Side-chain replacements in a nanobody against a YppE family protein

The target was a YppE family protein from Peribacillus tepidiphilus.

Target sequence: MDYENVRSATNDLIRLNNRCNEIFEETRRNDKEPDFYQQVKPFADEVQGTSEKWLELMGNWIKKENPRYIHLIQCIQTVENLNMIAVQAFYPKTSYNRFKSHYQSVDFQLKNILKHVSDCVHGN

Starting nanobody, numbered sequentially along the chain: QVQLQESGGGLVQAGGSLRLSCAASGTIVSNNIMGWYRQAPGKEREFVATISKLGIRVYADSVKGRFTISRDNAKNTVYLQMNSLKPEDTAVYYCAVFELDPGGDPDELAYWGQGTQVTVSS

All structures and effects on binding described here were computed, and none has been tested by experiment.

Round 1. The replacements S52A/I56G/L100V shortened two side chains in the nanobody's CDR2 and one in CDR3, and together they were predicted to be deleterious. Neither the starting design nor the variant could be placed reliably on the target, so no lost contact could be identified. The changes removed a hydroxyl group and some hydrophobic surface, but their separate effects were unknown. The starting design remained the current lead.

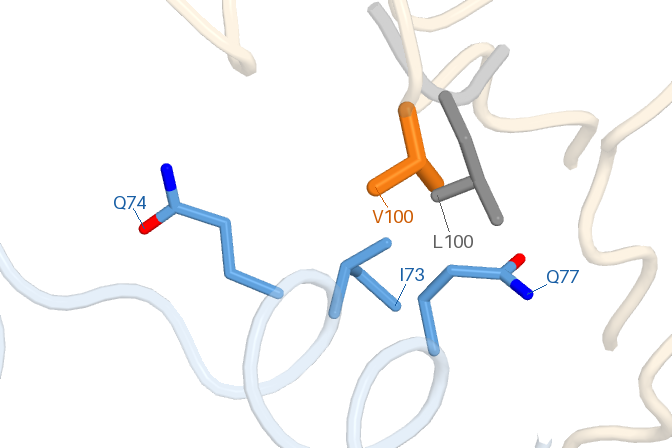
L100V near target I73, Q74 and Q77, with the earlier binder overlaid on the new pose, the old side chain in gray, the new in orange and target residues in blue. Only one of the repeated predictions is pictured each time, with dashes for its possible hydrogen bonds; the description keeps to bonds found in a majority of the models.

Round 2. In CDR1, I33Y was expected to reduce affinity and was set aside. It exchanged a compact, branched hydrocarbon for a longer aromatic side chain with a polar tip. The ring may have been too bulky for the position, although the binding mode was too uncertain, before and after, to show this.

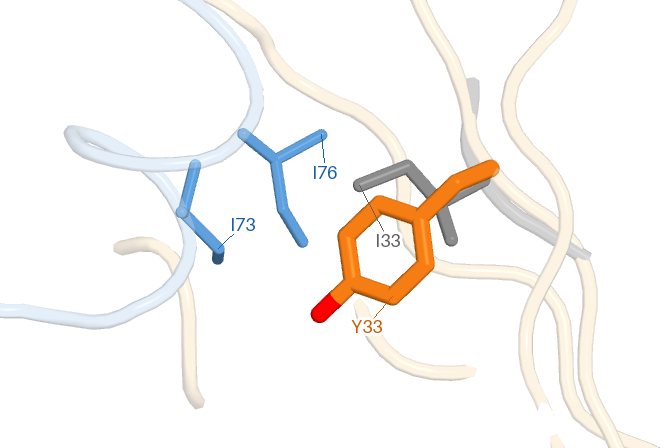
I33Y beside target I73 and I76, with the earlier binder overlaid on the new pose.

Round 3. The CDR2 replacement L54D was expected to hurt binding, and leucine was kept. Aspartate branches much as leucine does, but it carries a charge that is costly to withdraw from water. That cost was one possible explanation, though neither design offered dependable contacts against which to check it.

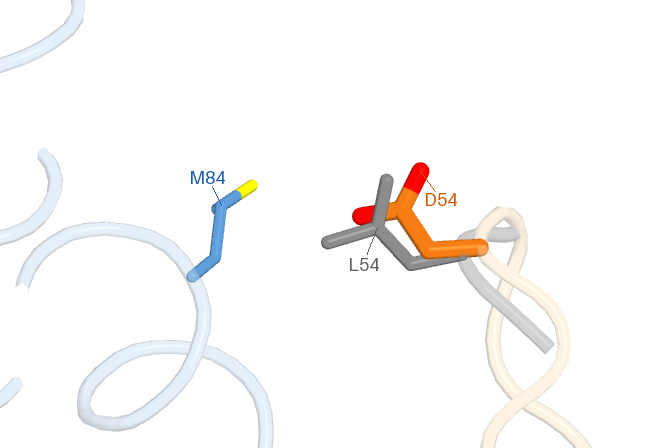
L54D and target M84, with the earlier binder superimposed on the new pose.

Round 4. I56L, also in CDR2, was predicted to be neutral. The two isomers differ in where they branch while sharing size and hydrophobic character, which may be why the exchange mattered little. The nanobody still had no well-defined position on the target, and the current lead did not change.

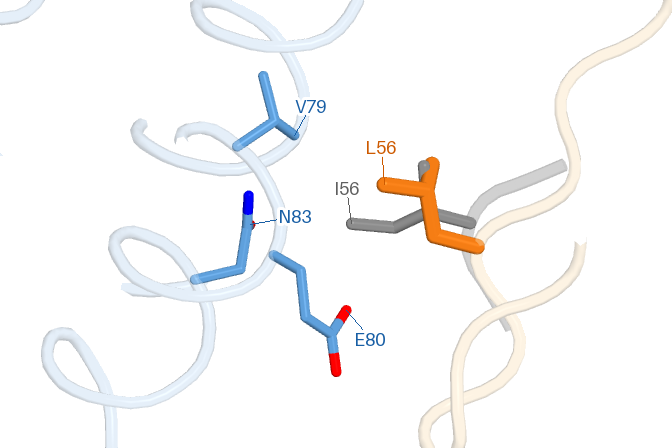
I56L near target V79, E80 and N83.

Round 5. N31H/L100Y introduced a ring into each of CDR1 and CDR3, with little change expected in affinity. This variant did adopt a definite binding mode, which the starting design lacked. Its H31 lay against target M84 and hydrogen-bonded to target H102, while Y100 rested on target Q77 and hydrogen-bonded to target S105. These plausible contacts did not translate into a predicted gain, and neither replacement was carried forward.

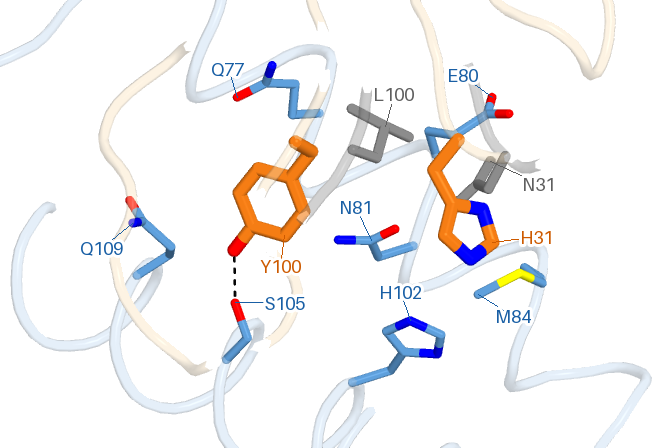
N31H/L100Y among target Q77, E80, N81, M84, H102, S105 and Q109.

Round 6. Near the start of CDR3, F98L was predicted to be deleterious. Leucine preserved hydrophobicity but gave up the broad, flat face of the ring, which might have served either to meet the target or to support the loop. Without a trustworthy placement for either design, those possibilities could not be separated. F98 was retained.

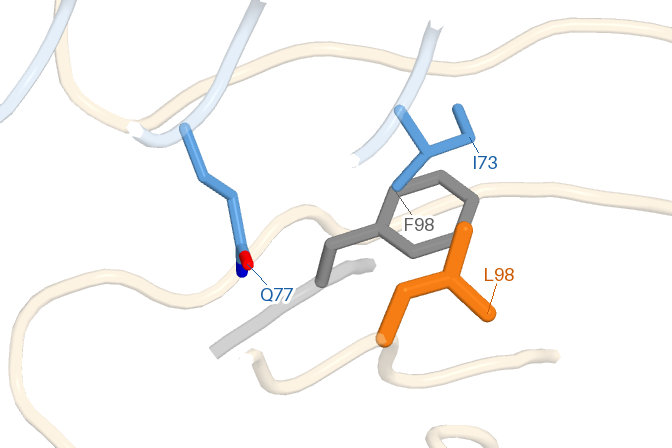
F98L next to target I73 and Q77.

Round 7. P102D, in the middle of CDR3, was expected to enhance affinity, and the variant became the current lead. The nanobody now settled into a defined position, with S52 and L54 at target E80 and L100 against target Q77. D102 itself made no persistent contact with the target, so the benefit was probably indirect. Proline restricts the backbone and lacks an amide hydrogen, and replacing it may have let the loop take a more suitable shape.

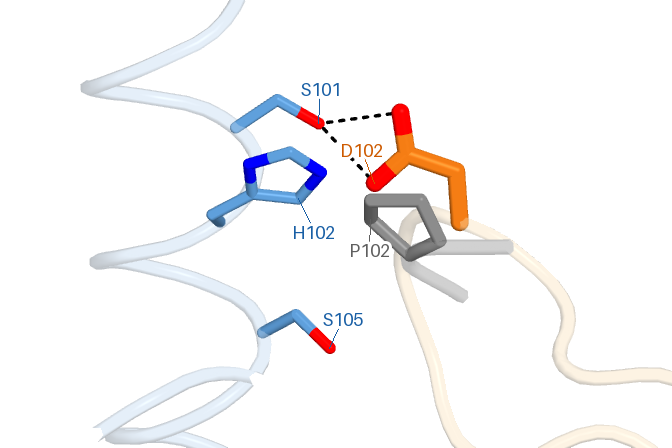
P102D in the vicinity of target S101, H102 and S105.

Round 8. The combination S52W/L54G/D102E, spanning CDR2 and CDR3, was expected to hurt binding severely. In the current lead, S52 hydrogen-bonded to target E80, and L54 bonded to the same glutamate through its backbone while lying against target E80 and M84. The variant lost its defined binding mode and was discarded. A bulky indole in place of a small hydroxyl, together with removal of the leucine side chain, could have disrupted this patch, although a contribution from the longer E102 could not be excluded.

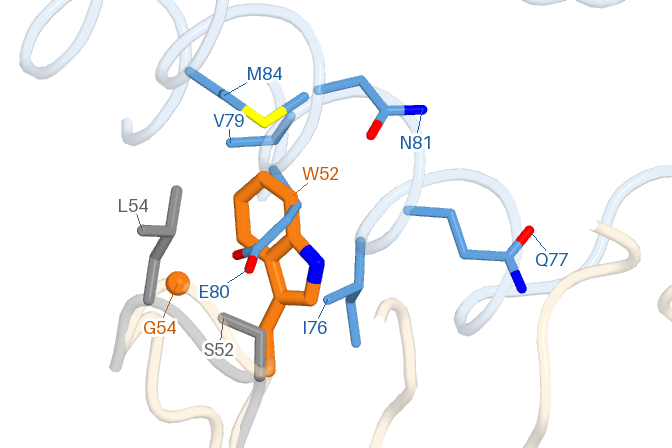
S52W/L54G overlaid on the earlier design's pose, with target I76, Q77, V79, E80, N81 and M84.

Round 9. When L54Y was made alone in CDR2, it was predicted to be strongly deleterious. The leucine's packing against target E80 and M84, and its backbone hydrogen bond to that glutamate, gave way to a complex with no reliable geometry. A long, rigid ring perhaps could not fit while the backbone stayed close to the carboxylate. The current lead kept L54.

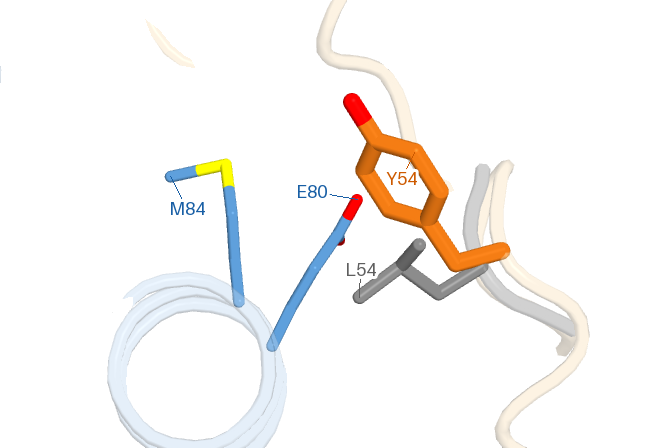
L54Y beside target E80 and M84.

Round 10. Two CDR3 replacements, L100F/P106L, were expected to enhance affinity greatly, and both passed into the current lead. Whereas L100 had touched only target Q77, F100 also reached target I73. P106 had made no lasting contact, but L106 lay against target I73 and formed a backbone hydrogen bond to target Q74. Both new side chains thus brought nonpolar surface to a hydrophobic residue on the target helix, a likely source of the gain. This round alone could not divide the credit between them.

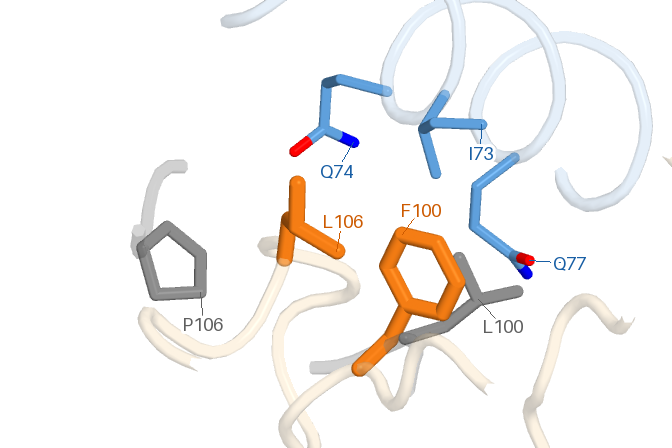
L100F/P106L with target I73, Q74 and Q77.

Round 11. Farther along CDR3, E108Y was predicted to be highly beneficial and was adopted. The glutamate had no stable partner on the target, whereas the tyrosine leaned on target I73 and Q74, plausibly extending the nonpolar cover over that part of the helix. The loop's hydrogen bonds also shifted. The backbones of D102, G103 and G104 now bonded to target R98, S101 and S105, respectively, while earlier bonds from G103 to target S105, G104 to target Q74 and D105 to target Q109 disappeared. The gain may have reflected both the ring's packing and this rearrangement.

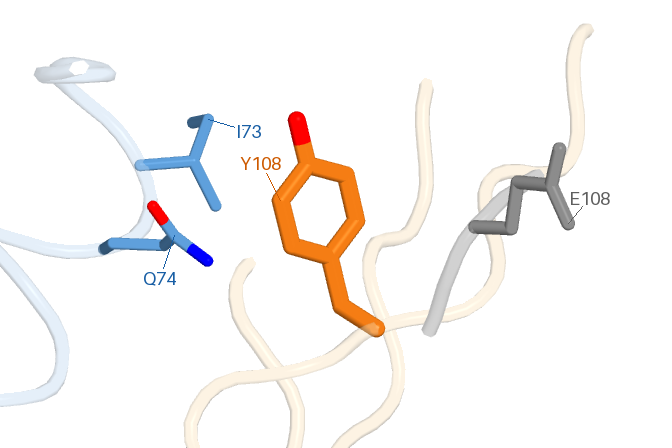
E108Y at target I73 and Q74, with the earlier binder overlaid on the new pose.

Round 12. Back in CDR2, L54T was expected to leave affinity essentially unchanged. Threonine preserved the backbone hydrogen bond and the packing at target E80 and added a side-chain hydrogen bond to it. However, the neighboring K53 lost its backbone bond to the same glutamate, so one polar interaction may simply have been traded for another. Leucine stayed in the current lead.

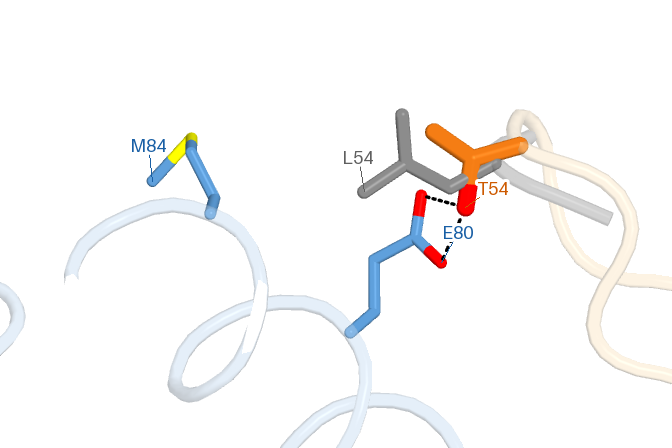
L54T alongside target E80 and M84.

Round 13. V58Y/F100E altered CDR2 and CDR3 together and was expected to reduce affinity sharply. V58 had contacted target L55 and I76, whereas Y58 met target L55 and L72. E100 hydrogen-bonded to target N81 but surrendered the phenylalanine's packing on target I73 and Q77. Elsewhere, N31 switched its hydrogen bond from target Q77 to N81, and D102 lost backbone bonds to target R98 and H102. Extra packing by S52 and L54 evidently did not compensate. Placing a charge where a ring had covered hydrophobic surface was a plausible cause, but the tyrosine may have shared the blame, and both were dropped.

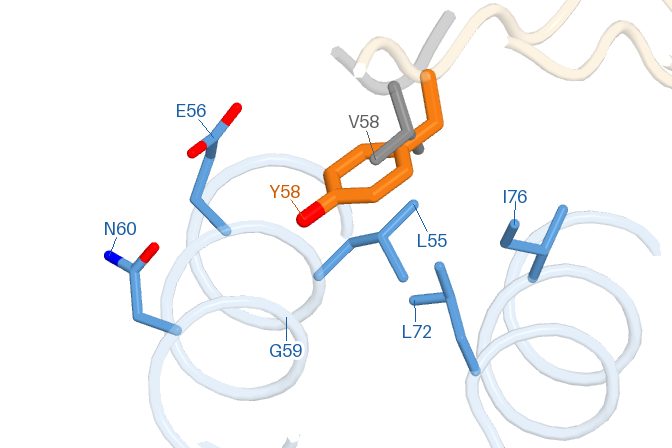
V58Y among target L55, E56, G59, N60, L72 and I76.

Round 14. The CDR3 replacement G103T was predicted to be neutral and was not kept. Threonine made the same backbone hydrogen bond to target S101 as glycine had, an interaction that needs no particular side chain. The adjacent D102 lost its backbone bonds to target R98 and H102 with little apparent cost, suggesting that they were not essential.

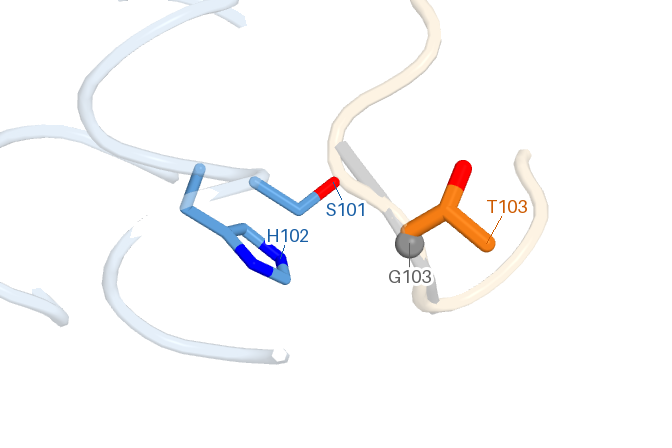
G103T near target S101 and H102.

Round 15. F100L restored the original residue at this CDR3 position and was expected to hurt binding greatly. Leucine still touched target Q77 but no longer reached target I73. The losses spread to the other loops, as N31 and I33 parted from target Q77 and the K53 backbone lost its bond to target E80. This reversal isolated one replacement from round 10 and showed that F100 mattered in its own right in the current lead, where it remained. Its ring probably helped seat the whole nanobody by spanning adjacent turns of the helix.

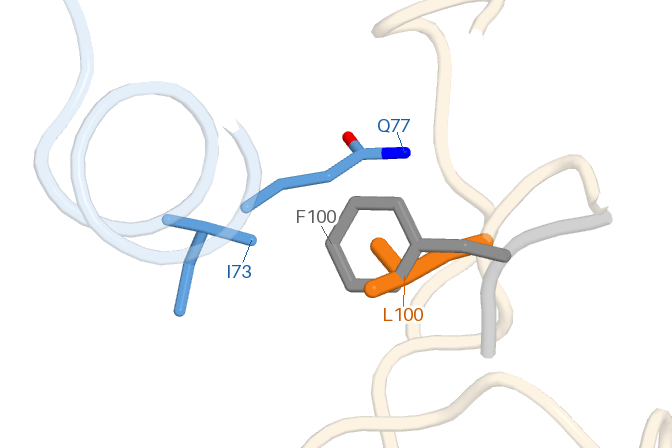
F100L with target I73 and Q77.

Round 16. S52T/K53P/G103N, with two replacements in CDR2 and one in CDR3, was expected to help, and the variant became the current lead. T52 kept the serine's hydrogen bond to target E80 and added packing against it. P53, having no amide hydrogen, gave up the lysine's backbone bond and only grazed that glutamate, while N103 preserved the backbone bond to target S101. Nearby, L54 gained contact with target N83 and M84, and G104 took over from D102 in bonding to target H102, although I56 drew away from target E80 and V58 from target L55. Threonine and proline may have stiffened CDR2 in a favorable shape, but no one replacement could be credited.

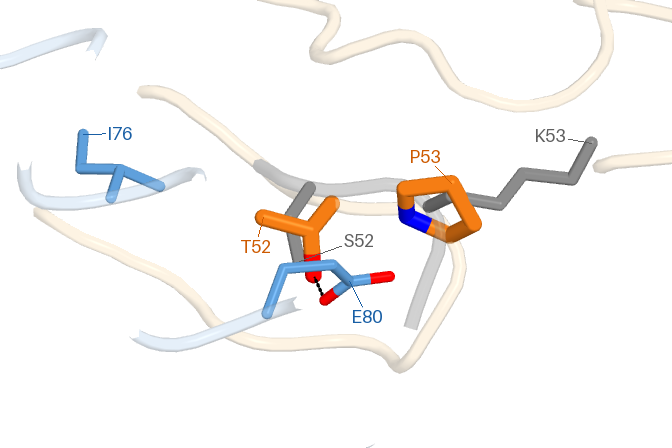
S52T/K53P beside target I76 and E80.

Round 17. In CDR2, I56H was predicted to be strongly deleterious and was rejected. Isoleucine had fitted against target V79 and N83, whereas histidine merely brushed target E52, L55, V79 and E80. The nanobody's L54 also lost its packing on target N83 and M84. The flat, polar ring seemed a poor substitute for a branched hydrocarbon here, an inference consistent with the earlier tolerance of leucine.

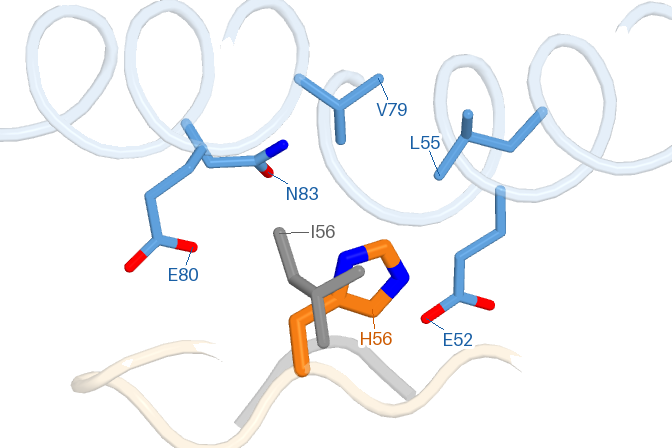
I56H among target E52, L55, V79, E80 and N83.

Round 18. N103D placed a negative charge in CDR3 and was expected neither to help nor to hurt appreciably. Both residues bonded to target S101 through the backbone. As with threonine earlier, the side chain appeared to matter little while that bond survived, and the current lead kept N103.

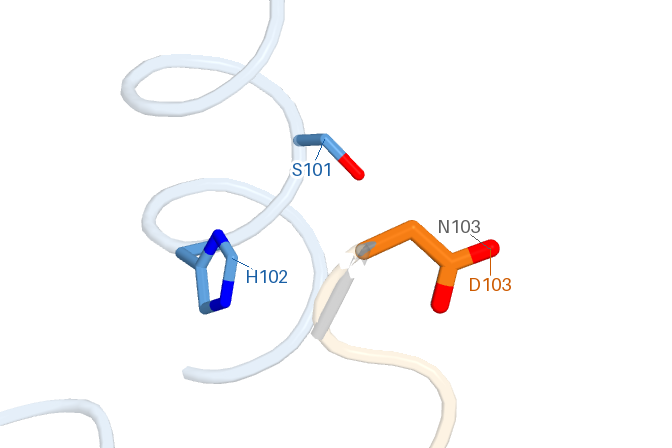
N103D next to target S101 and H102.

The best design overall was the one from round 16, which carried S52T/K53P/L100F/P102D/G103N/P106L/E108Y. It was predicted to bind far better than the starting nanobody, and its interface was modeled with confidence.

Final sequence: QVQLQESGGGLVQAGGSLRLSCAASGTIVSNNIMGWYRQAPGKEREFVATITPLGIRVYADSVKGRFTISRDNAKNTVYLQMNSLKPEDTAVYYCAVFEFDDNGDLDYLAYWGQGTQVTVSS

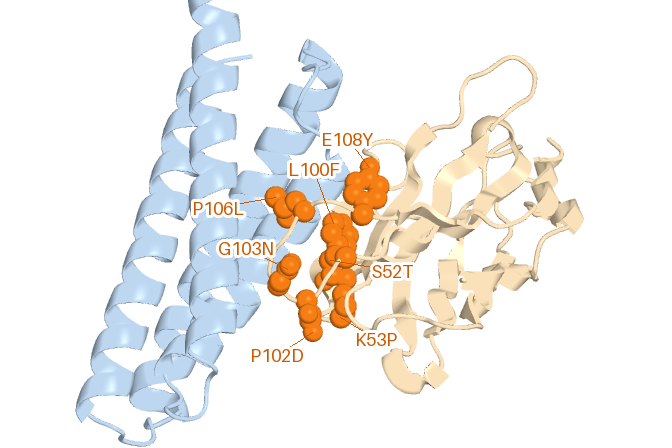
The whole final complex, with the target in pale blue, the nanobody in pale orange and the side chains that differ from the start as orange spheres.

Taken together, the predictions favored a binder that covered target I73, Q74 and Q77 with aromatic and hydrophobic CDR3 side chains. Phenylalanine at 100 and tyrosine at 108 had the clearest support, while leucine at 106 joined the same patch but was never tested alone. The original F98, against target I73, and I33, against target I76 and Q77, were preferred to the alternatives tried. Leucine at 100 and glutamate at 108 were much less favorable, and tyrosine at 100 brought no gain in the one early pairing that included it.

Around target E80, the predictions favored compact CDR2 residues able to hydrogen-bond to the carboxylate, as the hydroxyl of T52 and the backbone of L54 did on either side of P53. Position 54 accepted leucine or threonine, with aspartate and especially tyrosine best avoided. Position 56 called for an aliphatic side chain against target V79 and N83, and histidine there was strongly disfavored. Large rings at 52 and 58 appeared only in unfavorable combinations, so the case against them was less certain.

Along target R98, S101, H102 and S105, the modeled interface relied on the backbone of nanobody residues 102 to 104. Here the predictions favored aspartate over proline at 102 and tolerated glycine or several small polar side chains at 103, all of which left the main chain free to bond with the target.